Designing an antibody against ZapA

ZapA is a bacterial protein associated with the Z ring, the scaffold for cell division. The site considered here is largely helical, mixing hydrophobic side chains with charged and polar ones.

The target, ZapA from Pseudomonadota: MSNKEILTLKIMTKEISIACPEEDKAGLIVAAEILNSKIASIPDKANALILASLDLAFQSTQQTSGEMVNPDLTHEIANLISHVDQSLQD

The starting antibody Fv: VH: QVQLQQSGPGLVKPSQTLSLTCGISGDSISNTNNYWNWLRQSPSRGLEWLGRTFYLFQWINDYAVSMKSRITINPDTSRNQFSLQLNSVTPEDTAVYYCARLGVAGGPSSILGFDVWGRGTLVTVSS VL: QSVLTQPPSASGTPGQRVTISCSGSSSNIGSNLVNWYQQVPGKPPKLLIYYDSKRPSGVSDRFSGSKSGTSASLAISGLQSEDEADYYCEALDDGYITRVFGGGTKLTVL

Every structure and outcome here is computed, and none is measured. Numbering is sequential along each chain. Each mutant is made from, and compared with, the best design so far, called the reference.

Problem: Light-chain Asn32, in CDR-L1, rests against ZapA Glu33. Does the Asn32Lys mutant hold the target as well as before?

Solution: Yes, and it is predicted to hold far better, so it becomes the reference. The antibody shifts, losing some heavy-chain contacts, and the lysine only grazes Glu33. Attraction between their opposite charges may help, but the contacts alone don't explain the gain.

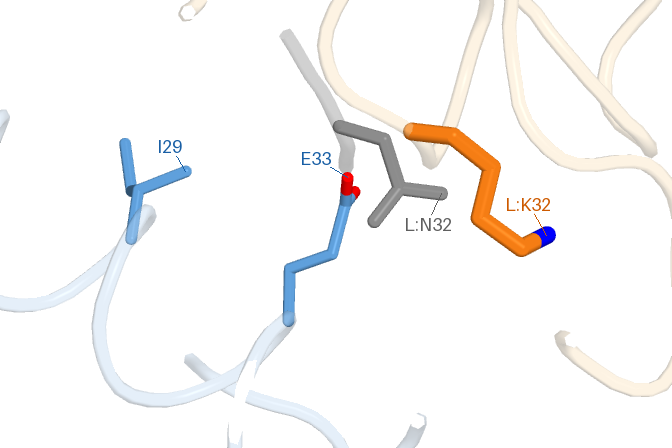
Light-chain Asn32Lys near ZapA Ile29 and Glu33, with the old side chain gray, the new one orange and target residues blue. Dashes in these pictures mark polar contacts in a single prediction; the description keeps to bonds found in a majority of the models.

Problem: Light-chain Leu92, in CDR-L3, also meets ZapA Glu33. True or false: Leu92Tyr costs some binding.

Solution: True, predicted binding falls sharply. No reliable pose emerges, perhaps because the bulkier ring fits poorly here.

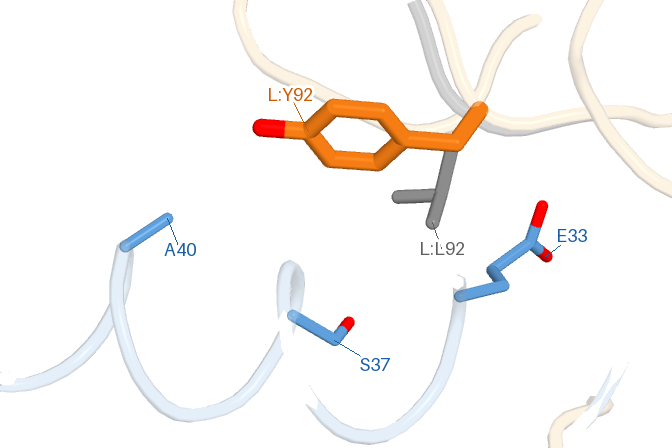
Light-chain Leu92Tyr overlaid on the reference pose, near ZapA Glu33, Ser37 and Ala40.

Problem: Light-chain Leu33, in CDR-L1, touches ZapA Val30 and Glu33, and its backbone hydrogen-bonds to Glu33. Would Leu33Tyr strengthen the grip?

Solution: No, the predicted grip is much weaker. The antibody cannot be placed with confidence. A large aromatic may crowd the helix and pull that backbone bond apart.

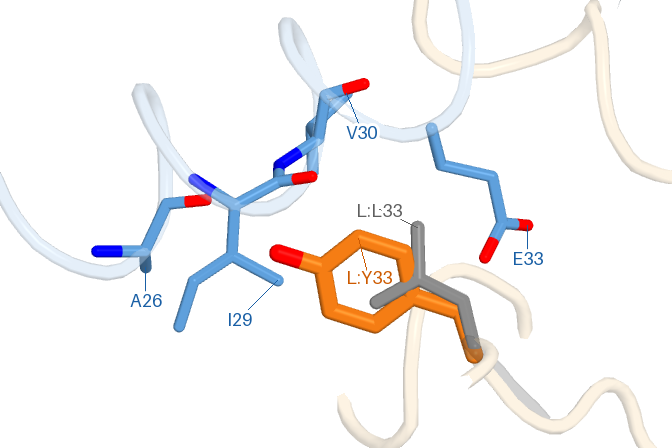
Light-chain Leu33Tyr overlaid on the reference pose, near ZapA Ile29, Val30 and Glu33.

Problem: Heavy-chain Ile60, in CDR-H2, lies against ZapA Pro43. What is the binding consequence of Ile60Leu?

Solution: Predicted binding is enhanced, and this mutant becomes the reference. Leucine keeps the proline contact as the pose shifts. Heavy-chain Asp62 regains a hydrogen bond to ZapA Ser41, while heavy-chain Asn33 loses one to ZapA Gln59. Moving the side chain's branch point may let the loop settle more comfortably.

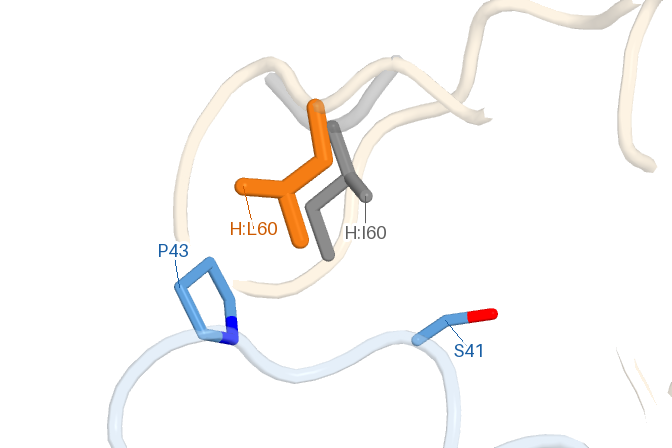
Heavy-chain Ile60Leu beside ZapA Ser41 and Pro43.

Problem: Heavy-chain Phe54, in CDR-H2, leans on ZapA Ser41, and heavy-chain Gly106, in CDR-H3, brushes ZapA Ile34. How do Phe54Arg and Gly106Phe together affect the favorability of binding?

Solution: It goes down in the prediction. Arginine hydrogen-bonds to Ser41, and the new phenylalanine contacts ZapA Ala31, Ile34 and Leu56. But the pose shifts, and despite other gains, heavy-chain Arg52 loses Ser41 and heavy-chain Leu112 loses Ile34. The newcomers may displace useful contacts, though neither can be blamed alone.

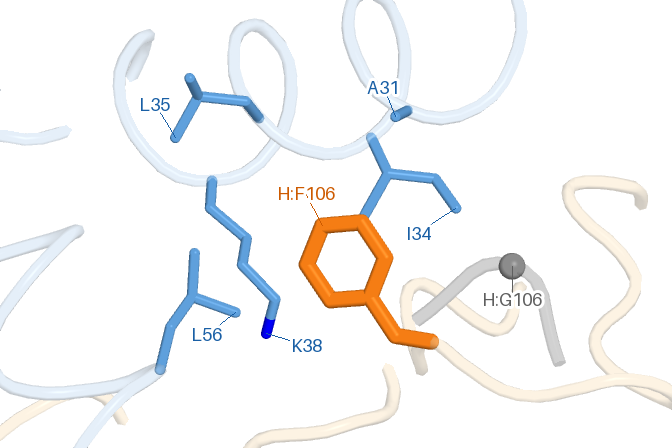
Heavy-chain Gly106Phe among ZapA Ala31, Ile34 and Leu56.

Problem: Heavy-chain Gly107, in CDR-H3, has no lasting target contact, while light-chain Leu92 touches ZapA Glu33. What's the verdict on Gly107Ser with Leu92Tyr?

Solution: Unfavorable, with much weaker predicted binding. Serine finds no steady partner, tyrosine still meets Glu33, and light-chain Ile97 loses ZapA Ala40. Tyrosine is the likelier cause, since it also does badly alone.

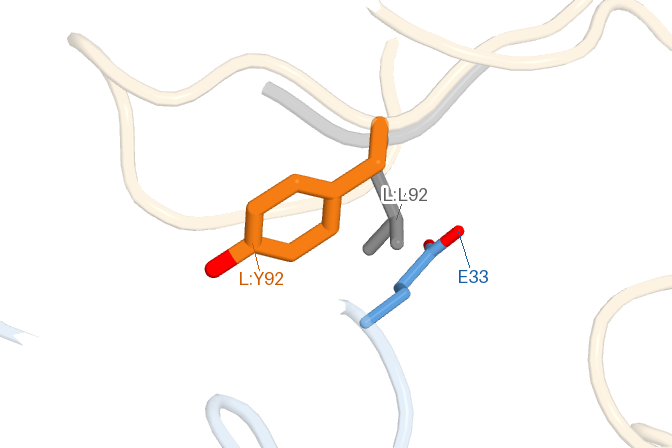
Light-chain Leu92Tyr beside ZapA Glu33.

Problem: Light-chain Tyr51, in CDR-L2, sits on ZapA Val30. Does Tyr51Met hold on as well as the reference?

Solution: No, it is predicted to hold less well. Methionine reaches ZapA Ala26 as well as Val30, and the shifted pose adds heavy-chain contacts, but light-chain Leu33 stops packing against ZapA Glu33. A rigid ring may support this patch better than a flexible chain.

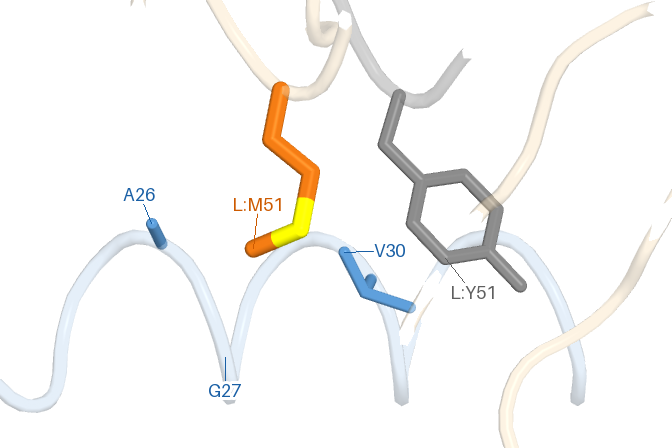
Light-chain Tyr51Met near ZapA Ala26, Gly27 and Val30.

Problem: Heavy-chain Leu56, in CDR-H2, contacts ZapA Ile42 and Asp55. True or false: Leu56Met sacrifices binding.

Solution: False, predicted binding is about the same, and the reference stays. Methionine keeps both contacts and adds ZapA Lys38 in a shifted pose, suggesting that either hydrophobic chain serves.

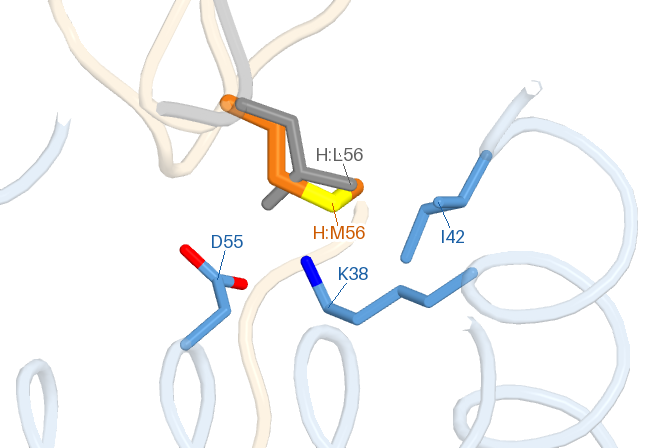
Heavy-chain Leu56Met among ZapA Lys38, Ile42 and Asp55.

Problem: Light-chain Tyr50, in the framework, makes no consistent contact with ZapA. Would Tyr50Trp tighten the grip?

Solution: No, the modelled grip weakens. Tryptophan makes no consistent contact either, but the pose moves. The contacts leave this loss unexplained.

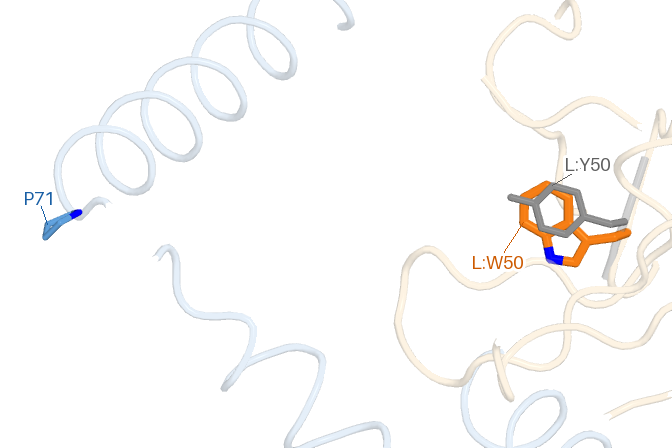
Light-chain Tyr50Trp with ZapA Pro71.

Problem: Light-chain Ile97, in CDR-L3, nestles against ZapA Ala40. What does Ile97Leu do to binding?

Solution: Predicted binding is greatly reduced, with no trustworthy pose. Isoleucine's branch close to the backbone may matter here, although the same swap helps at heavy-chain position 60.

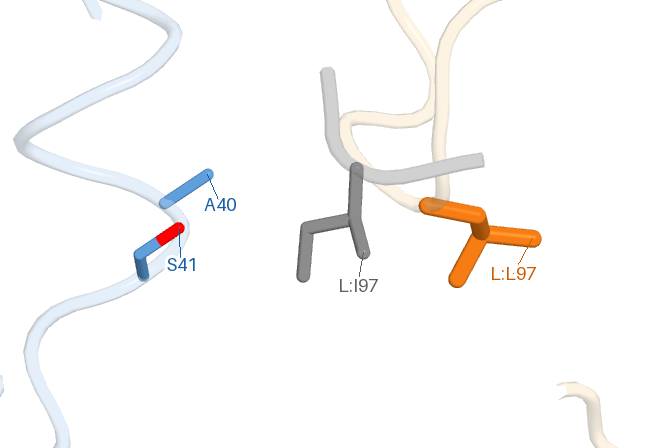
Light-chain Ile97Leu overlaid on the reference pose, near ZapA Ala40 and Ser41.

Problem: Heavy-chain Phe54 touches ZapA Ser41, while heavy-chain Gly103, in CDR-H3, has no steady partner on the target. How does the favorability of binding respond to Phe54Arg with Gly103Tyr?

Solution: It is predicted to rise, and both changes join the reference. In a shifted pose, arginine lies along ZapA Lys38 and hydrogen-bonds to the backbone of Lys38 and Ala40. Heavy-chain Thr32 and Asn33 also gain bonds to Lys38, and Thr32 to ZapA Asp55, while heavy-chain Arg52 loses Ser41 and heavy-chain Phe57 loses Asp55. Arginine suits backbone carbonyls, and tyrosine, with no steady contact, may shape its loop. Neither earns sole credit, especially as the earlier Phe54Arg pairing fares worse.

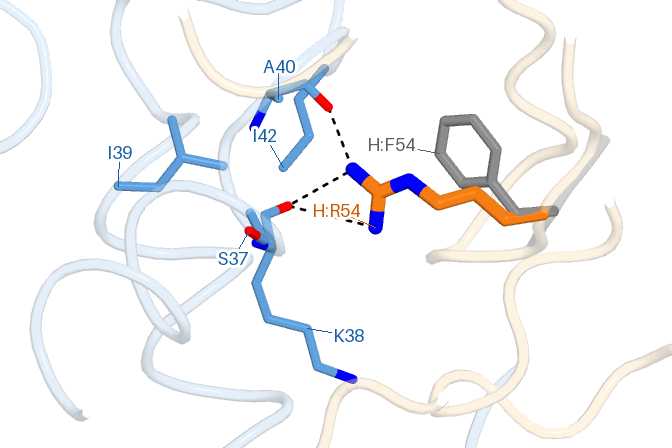
Heavy-chain Phe54Arg near ZapA Ser37, Lys38 and Ala40.

Problem: Heavy-chain Asn31, in CDR-H1, has no stable contact with ZapA. What's the verdict on Asn31Met?

Solution: Indifferent, with no real change in predicted binding, so it is not kept. Methionine skims ZapA Gln59, probably too lightly to matter, while heavy-chain Tyr35 and Arg54 lose some packing.

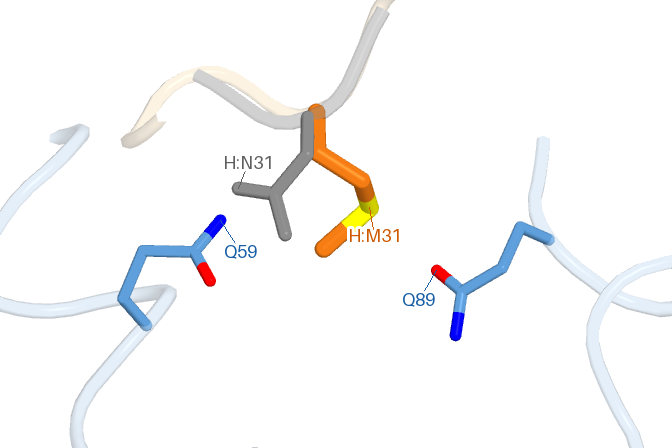
Heavy-chain Asn31Met with ZapA Gln59 and Gln89.

Problem: Heavy-chain Asp27, also in CDR-H1, lacks a regular target contact. Does Asp27Trp hold ZapA as well as before?

Solution: Yes, about as well in the prediction, and the reference stands. Tryptophan just brushes ZapA Glu67 and Met68, likely burying little surface.

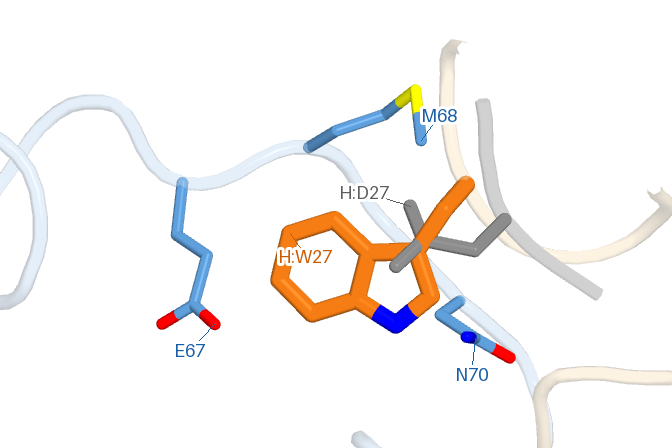
Heavy-chain Asp27Trp near ZapA Glu67, Met68 and Asn70.

Problem: Heavy-chain Tyr35, in CDR-H1, rests on ZapA Ser37 and hydrogen-bonds to its backbone, while heavy-chain Arg54 bonds to the backbone of ZapA Lys38 and Ala40. True or false: Tyr35Asp with Arg54Lys costs binding.

Solution: True, predicted binding drops. Aspartate makes no steady contact, lysine simply lies against ZapA Ser41, and other contacts reshuffle. Losing the backbone bonds is a plausible cause, but the two effects cannot be separated.

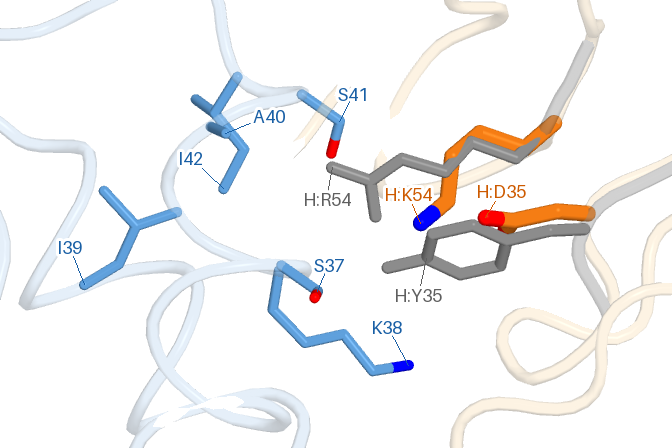
Heavy-chain Tyr35Asp and Arg54Lys beside ZapA Ser37 through Ile42.

Problem: Heavy-chain Asp27 has no persistent contact with ZapA. Would Asp27Phe strengthen the grip?

Solution: No, predicted binding stays roughly where it is, and the change is not kept. Phenylalanine finds no lasting contact either, suggesting that this position lies outside the working interface.

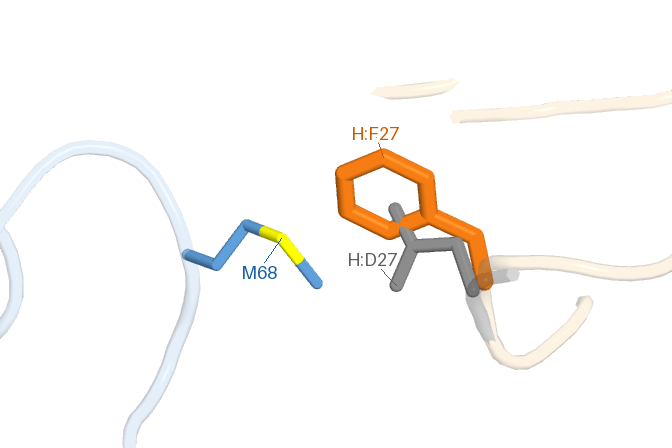
Heavy-chain Asp27Phe with ZapA Met68.

The best design carries light-chain Asn32Lys and heavy-chain Phe54Arg, Ile60Leu and Gly103Tyr. It is predicted to bind far better than the starting antibody, with a confidently modelled interface.

Its sequence: VH: QVQLQQSGPGLVKPSQTLSLTCGISGDSISNTNNYWNWLRQSPSRGLEWLGRTRYLFQWLNDYAVSMKSRITINPDTSRNQFSLQLNSVTPEDTAVYYCARLYVAGGPSSILGFDVWGRGTLVTVSS VL: QSVLTQPPSASGTPGQRVTISCSGSSSNIGSKLVNWYQQVPGKPPKLLIYYDSKRPSGVSDRFSGSKSGTSASLAISGLQSEDEADYYCEALDDGYITRVFGGGTKLTVL

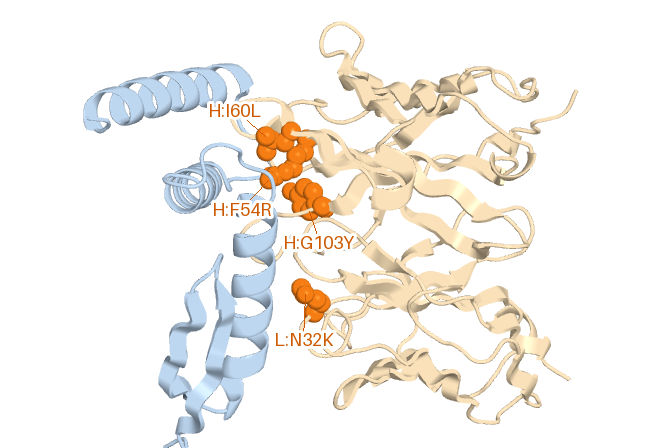
The final complex, with ZapA pale blue, the antibody pale orange and the changed side chains as orange spheres.

What does ZapA want from a binder? On the light chain, the predictions favor Leu33, Tyr51 and Leu92 around target Val30 and Glu33, a lysine nearby at position 32, and isoleucine at 97 against target Ala40. On the heavy chain, they favor leucine or methionine at 56 and leucine at 60, over target Ile42 and Pro43. They also favor long hydrogen-bond donors reaching the target backbone from Ser37 to Ala40, supplied by heavy-chain Tyr35 and Arg54, the latter in company with Tyr103.

The predictions discourage tyrosine at light-chain 33 or 92, methionine at 51, tryptophan at 50 and even leucine at 97. Larger hydrophobic residues at heavy-chain 27 or 31 bring no expected benefit, and extra contacts alone do not guarantee stronger predicted binding.